The target is the bacterial protein ArsC.

Target sequence: MINVLVLCTGNSARSVLGEALINHLGGGKWRAFSAGSNPTGKVNPLSLEVLAEKGLPTQGYRSKSWDEFARADAPKMDLVVTVCDNAAGEVCPVWPGHPAKVHMGFPDPAAAEGSHEARLAEFRKVYSMIEAKVKRLIELGPERAGEA

Starting binder sequence: QVNLFSFVTDEEAAAQRRFVRERGARGFNFGFFLFMLHLKAYNSGLVSREEMRQLRRQRQRAQREYRRFRRRHRGRPSAEELLRFLERLRRQ

The predicted pose of the binder on its target:
Amino acid sequence: MINVLVLCTGNSARSVLGEALINHLGGGKWRAFSAGSNPTGKVNPLSLEVLAEKGLPTQGYRSKSWDEFARADAPKMDLVVTVCDNAAGEVCPVWPGHPAKVHMGFPDPAAAEGSHEARLAEFRKVYSMIEAKVKRLIELGPERAGEA
Amino acid sequence: QVNLFSFVTDEEAAAQRRFVRERGARGFNFGFFLFMLHLKAYNSGLVSREEMRQLRRQRQRAQREYRRFRRRHRGRPSAEELLRFLERLRRQ
């Protein structure tokens, strides 16, 4: 089992979508979790809406602190995936050590303004971007994750 | 006593110094650095449950020291100021 921790600041949008997609596409070989450095406390409803549109489970997601994965009884992580978008000026960490860390920057769909439909459209777009990267990650495997 | 910063290898410290010098202190996330270092210690298999609690307390202290360091520099430390701060933590 390959344990992956997907990190974002709020753990309400991109990291939830990443967790869902890795669990869906990972074929029972990958187990994803998500957390935030400064969690909002609530999963964005549009994240759940997009998952529902795609026929994926919507229950069980929480916006939660990465400190839950620093407890002595937490699963050991084989890979950390950061999903911040450095090009948008979000500060994403640099880690040259272990466990392995892969950066997959995506736009923050929660930053979208406008009607419900306009905001949902941005979530769909970001979902598709994450899906493409996750498919590549799984094809490459954990040792080649940095090529994704 | 186990020391969280002993898990930083000389090669990792050198790579981090190069990164900070090239990109400046602005791109450095100290909280993430501490979290990844904690995961490294946990994954090593060399640290007991009690020692992991000690490392958690060390993280908390280091985070408080970092906040004080940031306040002293108005939230905008130079690359060299940050590198000196990091070196001081490694030498404790």

All structures here are computed, and the effect of each mutation is inferred from those predictions rather than measured.

## Trial 1: Arg21 to Glu

The binder containing Arg21 to Glu is predicted to bind more loosely than the parent, our best design so far, which here is the starting sequence. This position lies in the binder's first helix, and neither side chain makes lasting contact with the target. The mutation reverses a charge, which could matter at a distance, but the contacts do not explain the loss. We keep Arg21.

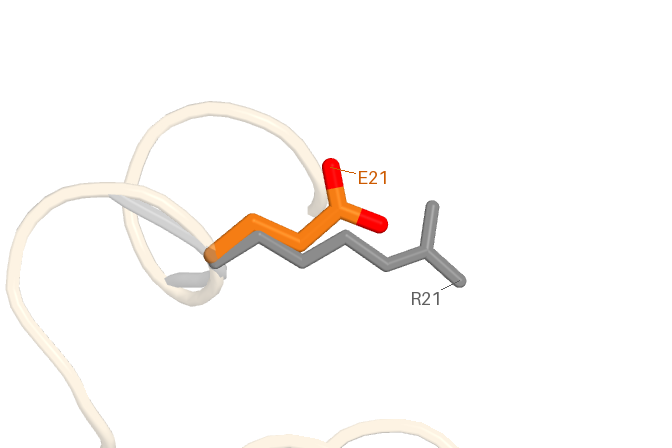
Arg21 to Glu, with the old side chain in gray and the new in orange; target residues, blue in these close-ups, are too distant to be drawn here. Only one of the repeated predictions is pictured each time, with dashes for its possible hydrogen bonds; the text counts only contacts that most of the models share.

## Trial 2: Phe35 to His

For Phe35 to His, the predicted outcome is a large loss. In the parent, this ring reaches from the binder's second helix to the target's Leu5, Leu7 and Trp66, a hydrophobic patch where a strand meets a helix. With histidine, the complex cannot be modelled reliably, so we cannot read new contacts from it. A smaller, polar ring is probably a poor match for such oily surroundings. Phe35 stays.

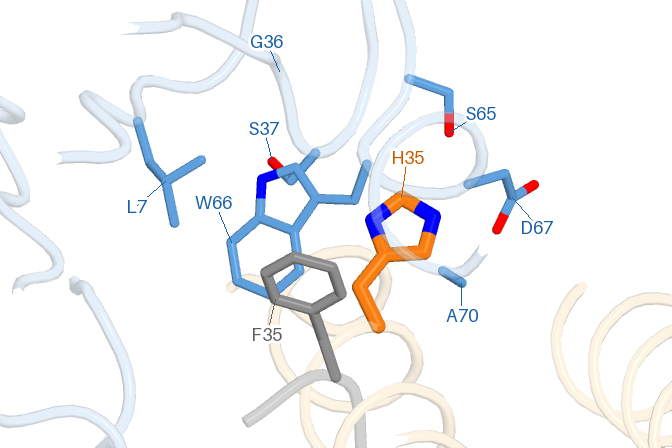
Phe35 to His, shown with target residues including Leu7, Trp66, Asp67 and Ala70.

## Trial 3: Lys40 to Leu

Incorporating Lys40 to Leu is expected to reduce affinity sharply. The lysine, also in the second helix, only grazes the target's His98 and Pro99, whereas leucine rests against Trp95 and His98. Nearby, the binder's Met36 trades the target's Val80 for Lys101. So closer contact at position 40 does not bring a better prediction. The lysine's charge or flexibility may matter, though the contacts do not show how, and we keep it.

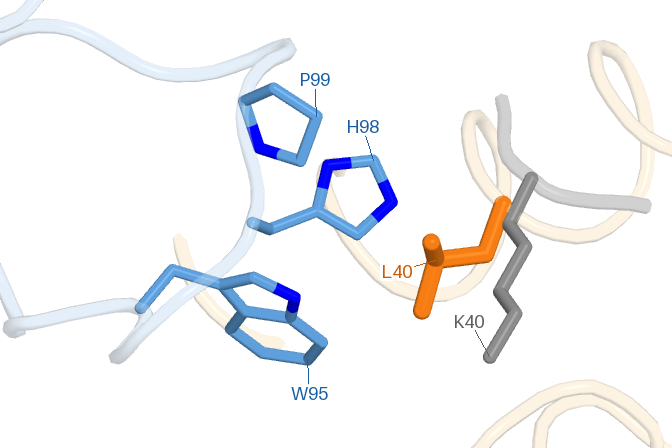
Lys40 to Leu, beside the target's Trp95, His98 and Pro99.

## Trial 4: Lys40 to Glu

We evaluate Lys40 to Glu next, and the prediction is strongly unfavorable. Glutamate only brushes the target's Trp95 and His98. The binder's Met36 again reaches the target's Lys101, and its Phe19 picks up Val91. Since a hydrophobic replacement and an acidic one both fare badly, a reasonable inference is that the positive charge is useful, even without a visible salt bridge. Lys40 remains.

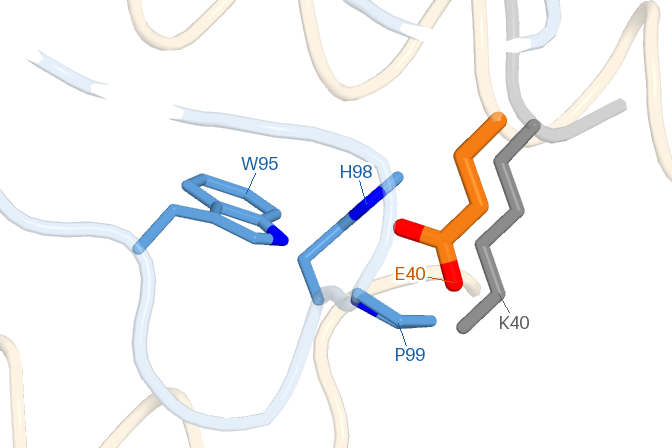
Lys40 to Glu, with the target's Trp95, His98 and Pro99.

## Trial 5: Glu12 to Gln

The Glu12 to Gln variant shows greatly reduced binding in the prediction. From the binder's first helix, glutamate lies against Gly97 in a target loop, and glutamine lies against Trp95 instead. The binder's Phe35 also gains the target's Ala70, and Met36 gains Lys101. The two side chains are almost the same shape, so we might suspect the missing negative charge, but no contact identifies a partner for it. We keep Glu12.

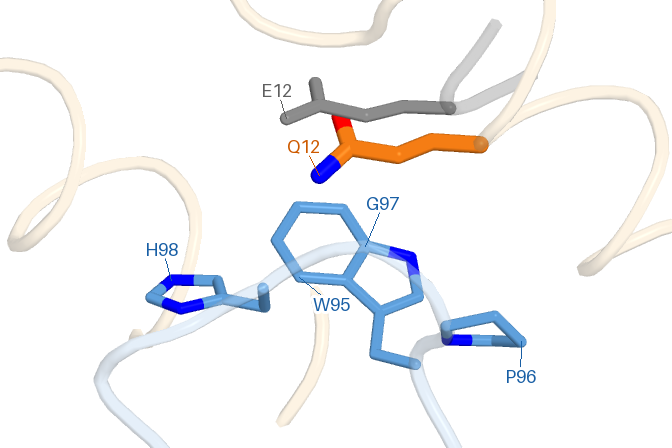
Glu12 to Gln, next to the target's Trp95, Pro96, Gly97 and His98.

## Trial 6: Met36 to Phe

The sequence containing Met36 to Phe is predicted to bind far more loosely. In the parent, this second-helix methionine fits among the target's Val80, Trp95 and Pro99. With phenylalanine, no trustworthy arrangement of the two proteins emerges. Both residues are hydrophobic, so shape is the likelier problem: methionine can bend into an irregular space where a broad, rigid ring may not fit. Met36 stays.

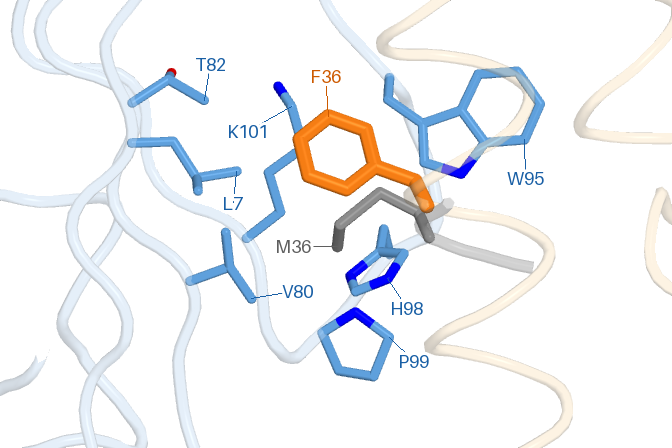
Met36 to Phe, among target residues including Val80, Trp95, Pro99 and Lys101.

## Trial 7: Leu39 to Phe

Against the parent, the computed outcome for Leu39 to Phe is a heavy loss. Leucine sits one helical turn beyond Met36 and leans on the target's Pro99. The variant's placement on the target is too uncertain to interpret. Plausibly this face of the helix has little room to spare, and the larger ring keeps it from seating. We retain Leu39.

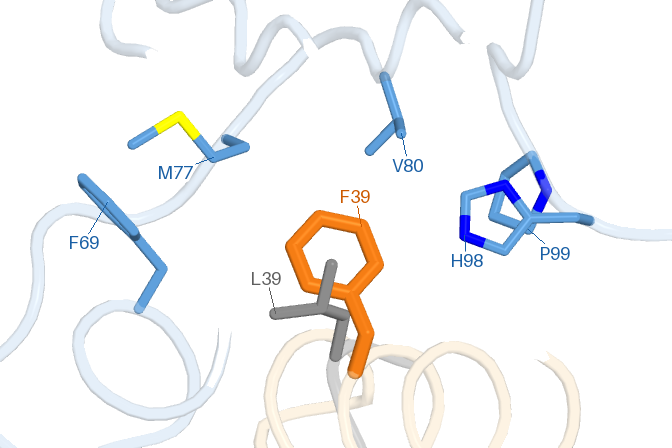
Leu39 to Phe, with the target's Phe69, Met77, Val80, His98 and Pro99.

## Trial 8: Phe32 to Leu

Incorporating Phe32 to Leu is predicted to boost affinity. Near the start of the binder's second helix, phenylalanine touches the target's Leu7, Trp66, Thr82, Pro93, Trp95 and Lys101. Leucine keeps Trp66 and Thr82, gives up the others and adds Cys92.

Now look at the neighbors in the binder. Phe19 meets the target's Val91, Gly27 forms a backbone-to-backbone hydrogen bond with that same valine, and Phe28 settles against Pro93. The smaller side chain may let the binder's loop and the target's loop draw together while keeping the site hydrophobic. We carry Leu32 forward, and this design becomes the parent.

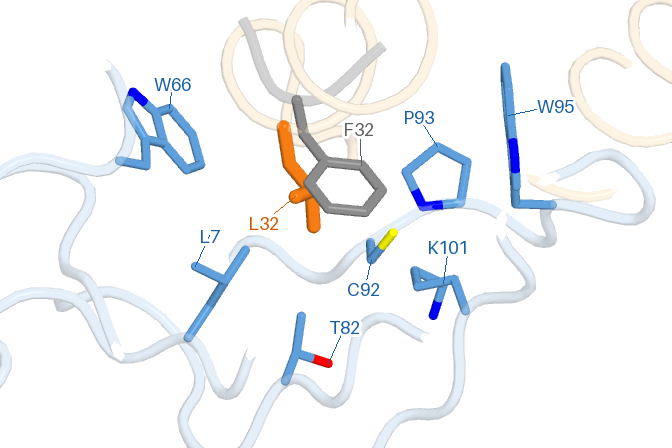
Phe32 to Leu, surrounded by target residues including Trp66, Thr82, Cys92, Pro93 and Trp95.

## Trial 9: Phe28 to Tyr

When Phe28 to Tyr is evaluated, the predicted effect on binding is neutral. In the binder loop before the second helix, either ring lies against the target's Pro93, and the added hydroxyl finds no hydrogen-bonding partner on the target. The binder's Gln16 gains a hydrogen bond to the target's Val94 backbone, and Met52 reaches Ala72, without evident benefit. The shared ring seems to do the work, and we keep Phe28.

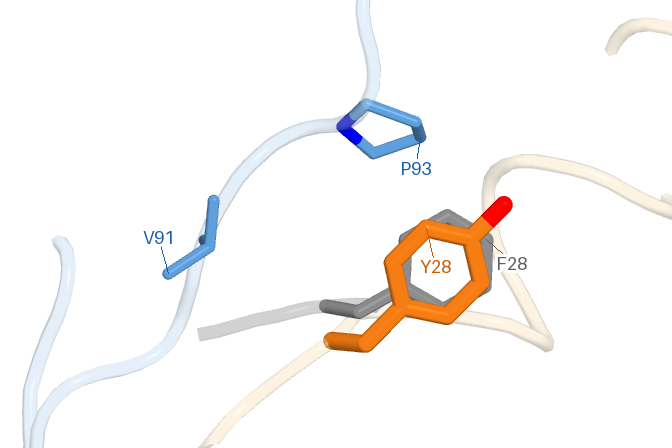
Phe28 to Tyr, near the target's Val91 and Pro93.

## Trial 10: Arg59 to Tyr

The Arg59 to Tyr variant shows much weaker modelled binding. Arginine, in the binder's third helix, forms a salt bridge with the target's Asp67. Tyrosine hydrogen bonds to that aspartate and lies against both it and Ala70, but cannot supply the opposite charge. Elsewhere, the binder's Phe19 and Phe28 both lose the target's Pro93. A neutral hydrogen bond appears to be a poor substitute for arginine's pairing with the carboxylate. Arg59 stays.

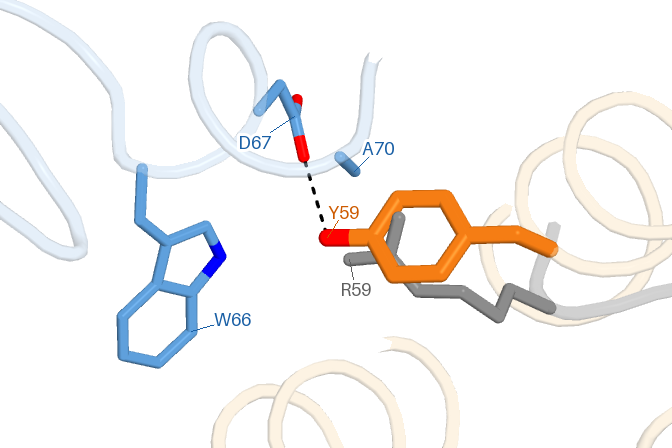
Arg59 to Tyr, facing the target's Trp66, Asp67 and Ala70.

## Trial 11: Ala15 to Ile

The sequence containing Ala15 to Ile is predicted to bind about as tightly as the parent. In the binder's first helix, alanine touches the target's Val94, while the larger isoleucine touches Pro96 instead. One nonpolar contact replaces another along the same target loop, which suggests room for extra bulk but little reward for it. We stay with Ala15.

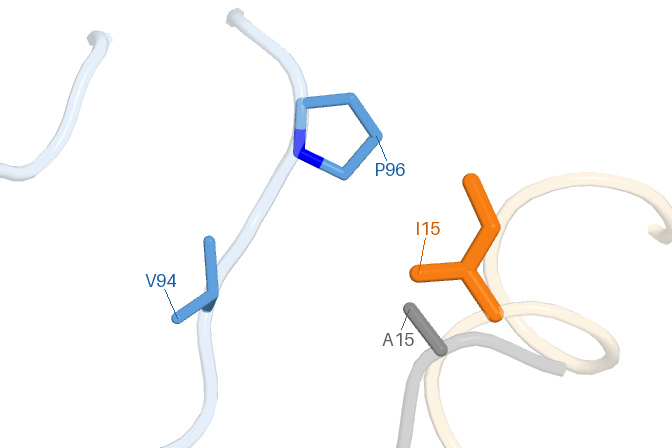
Ala15 to Ile, alongside the target's Val94 and Pro96.

## Trial 12: Arg59 to Lys

For Arg59 to Lys, the predicted binding outcome is a loss. Lysine preserves the salt bridge to the target's Asp67, although the binder's His38 loses its hydrogen bond to the backbone of the target's Ala70. The setback is milder than with tyrosine, which suggests that charge supplies part of what this site needs. Arginine's longer reach and flat guanidinium group, well suited to a carboxylate, may supply the rest. We keep Arg59.

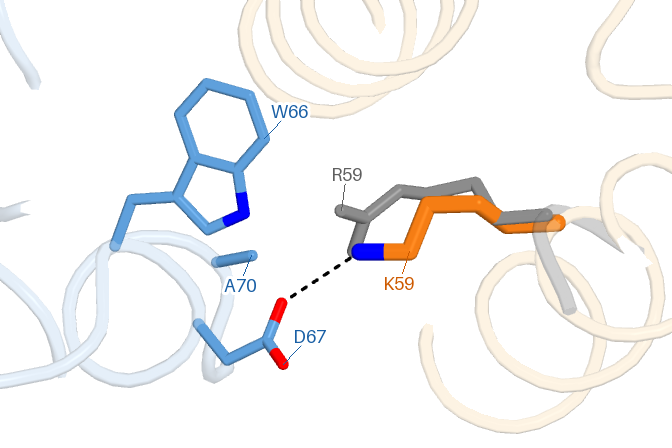
Arg59 to Lys, with the target's Trp66, Asp67 and Ala70.

## Trial 13: Arg56 to Phe

Incorporating Arg56 to Phe is expected to raise affinity. This arginine, a turn before Arg59 in the third helix, has no persistent contact with the target, whereas phenylalanine lies against the target's Asp67. The binder's Met52 also comes to rest on Ala70 and Arg71, and Asn29 gains a hydrogen bond to Glu90. In exchange, the binder's Phe33 loses Trp95, and His38 loses its bond to the Ala70 backbone.

The ring may help seat the third helix and shield the neighboring salt bridge from water. Notice also that the His38 hydrogen bond is evidently dispensable here, so it may not account for the previous trial's loss. Phe56 joins Leu32 in the new parent.

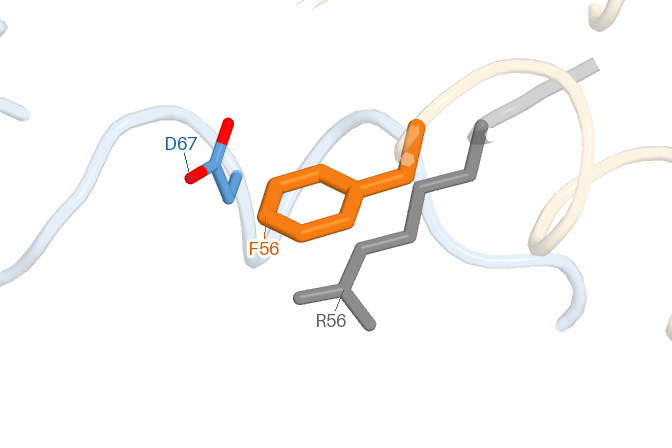
Arg56 to Phe, beside the target's Asp67.

## Trial 14: Asn29 to Ser

We evaluate Asn29 to Ser, and the computed verdict is neutral. In the binder's loop, asparagine touches and hydrogen bonds to the target's Glu90. The shorter serine gives that up and only skims Val91, while the binder's Phe33 recovers the target's Trp95. Either these changes offset each other or the hydrogen bond is worth little, as is common where water can compete. Asn29 is retained.

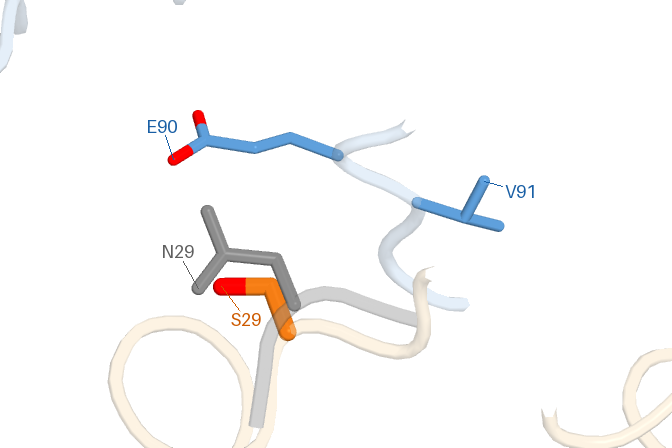
Asn29 to Ser, near the target's Glu90 and Val91.

## Trial 15: Gly27 to Arg

The Gly27 to Arg variant shows essentially unchanged predicted binding. In the current parent, this loop glycine makes only glancing contact with the target's Gly89, Glu90 and Val91. Arginine lies against Gly89 and Glu90, and its backbone hydrogen bonds to that of Val91, but no salt bridge forms with the glutamate. The cost of ordering a long side chain may cancel the added contact. We keep Gly27.

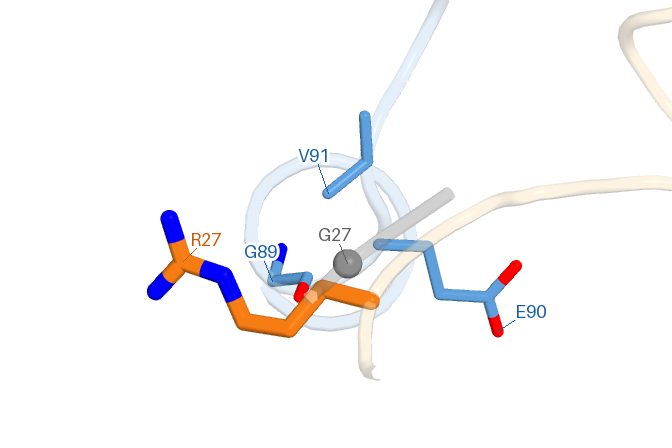
Gly27 to Arg, with the target's Gly89, Glu90 and Val91.

## Trial 16: Asn3 to Ser

The sequence containing Asn3 to Ser is expected to bind with much the same tightness. The position is in a loop at the binder's amino terminus, where neither residue engages the target consistently. Exchanging small polar side chains away from the interface plausibly changes little, and the parent stands.

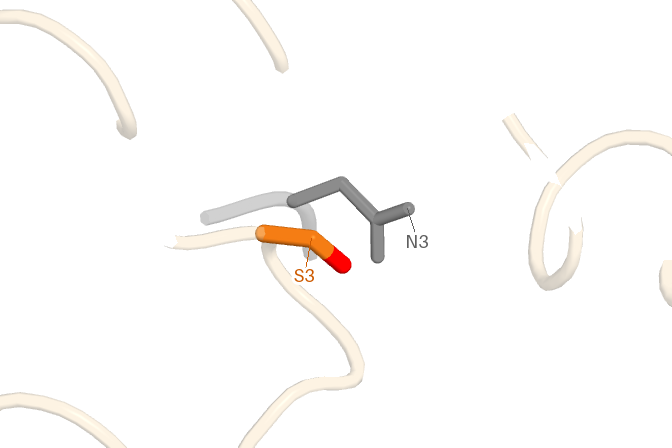
Asn3 to Ser, with no target residue near enough to be drawn.

## Trial 17: Glu12 to Gln

For Glu12 to Gln, now on the parent carrying Leu32 and Phe56, the predicted outcome is a large loss. Here glutamate only brushes the target's Pro96, and glutamine lightly touches Trp95, Pro96 and Gly97. Farther off, the binder's Leu32 loses the target's Thr82, Phe33 loses Pro93, and Met52 loses Arg71. Seeing the penalty in both backgrounds strengthens the case for the charge, which might stabilize the binder or help orient it, though the local contacts cannot tell us. Glu12 stays.

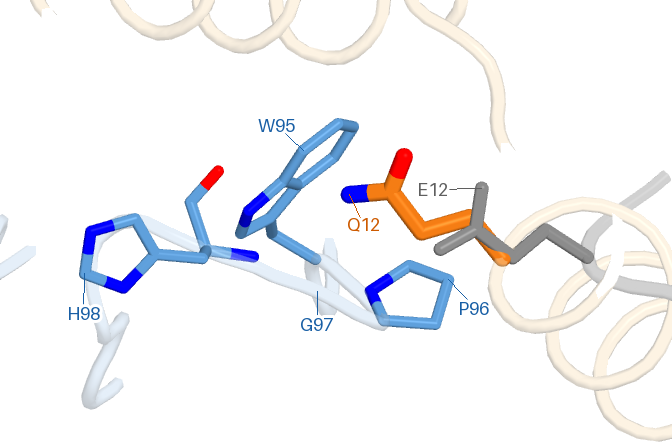
Glu12 to Gln in the later parent, beside the target's Trp95, Pro96, Gly97 and His98.

## Trial 18: Gly31 to Leu

Incorporating Gly31 to Leu is predicted to reduce affinity. Glycine, early in the binder's second helix, scarcely meets the target's Trp66, while leucine presses against it. The binder's Phe33 shifts from the target's Pro93 to Trp95, His38 regains its bond to the Ala70 backbone, and Met52 loses Ala70 and Arg71. The added bulk may nudge the helices out of their preferred seating. We keep Gly31.

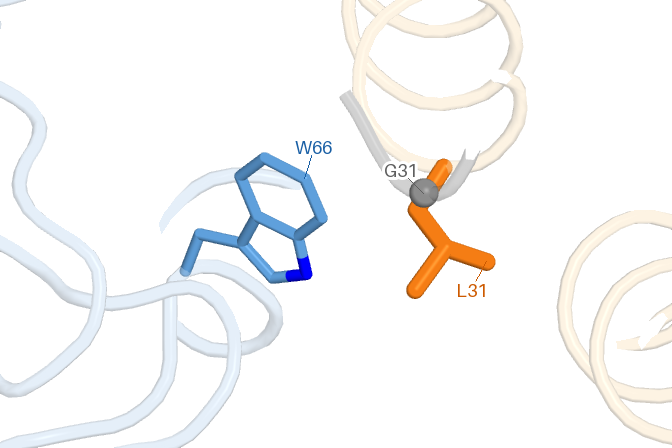
Gly31 to Leu, next to the target's Trp66.

## The final design and what ArsC asks of a binder

The best design carries Phe32 to Leu and Arg56 to Phe. It is predicted to bind far better than the starting sequence, with a confidently modelled interface.

Final binder sequence: QVNLFSFVTDEEAAAQRRFVRERGARGFNFGLFLFMLHLKAYNSGLVSREEMRQLFRQRQRAQREYRRFRRRHRGRPSAEELLRFLERLRRQ

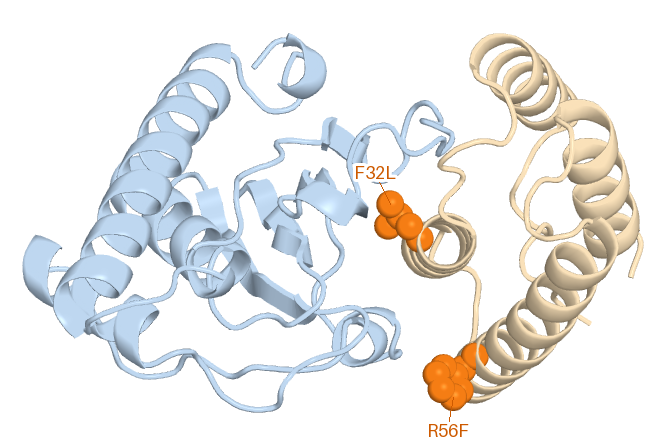
The whole final complex, with the target in pale blue, the binder in pale orange and the side chains that differ from the start as orange spheres.

The predictions favor a binder whose second helix presents carefully sized hydrophobic side chains. They prefer leucine at 32, against the target's Trp66, Thr82, Cys92 and Lys101, and phenylalanine at 35, against Leu5, Leu7 and Trp66. They favor flexible methionine at 36, by Val80, Pro99 and Lys101, and leucine at 39, by Ala70 and Pro99. Farther along, the binder's Tyr42 hydrogen bonds to the target's backbone at Ala72 and Ala74, and Asn43 does so at Met77, though neither was varied.

At the target's Asp67, the predictions favor arginine at binder position 59 for the salt bridge, with phenylalanine at 56 alongside. They also favor keeping Glu12, Arg21 and Lys40, whose contacts reveal little of their value. Binder positions 3, 15, 27, 28 and 29 tolerate the substitutions tried.

What the predictions discourage is extra bulk at 31, 36 or 39, a polar ring at 35, and removing or reversing those charges. On this target, they favor a side chain that fits its space over one that simply touches more.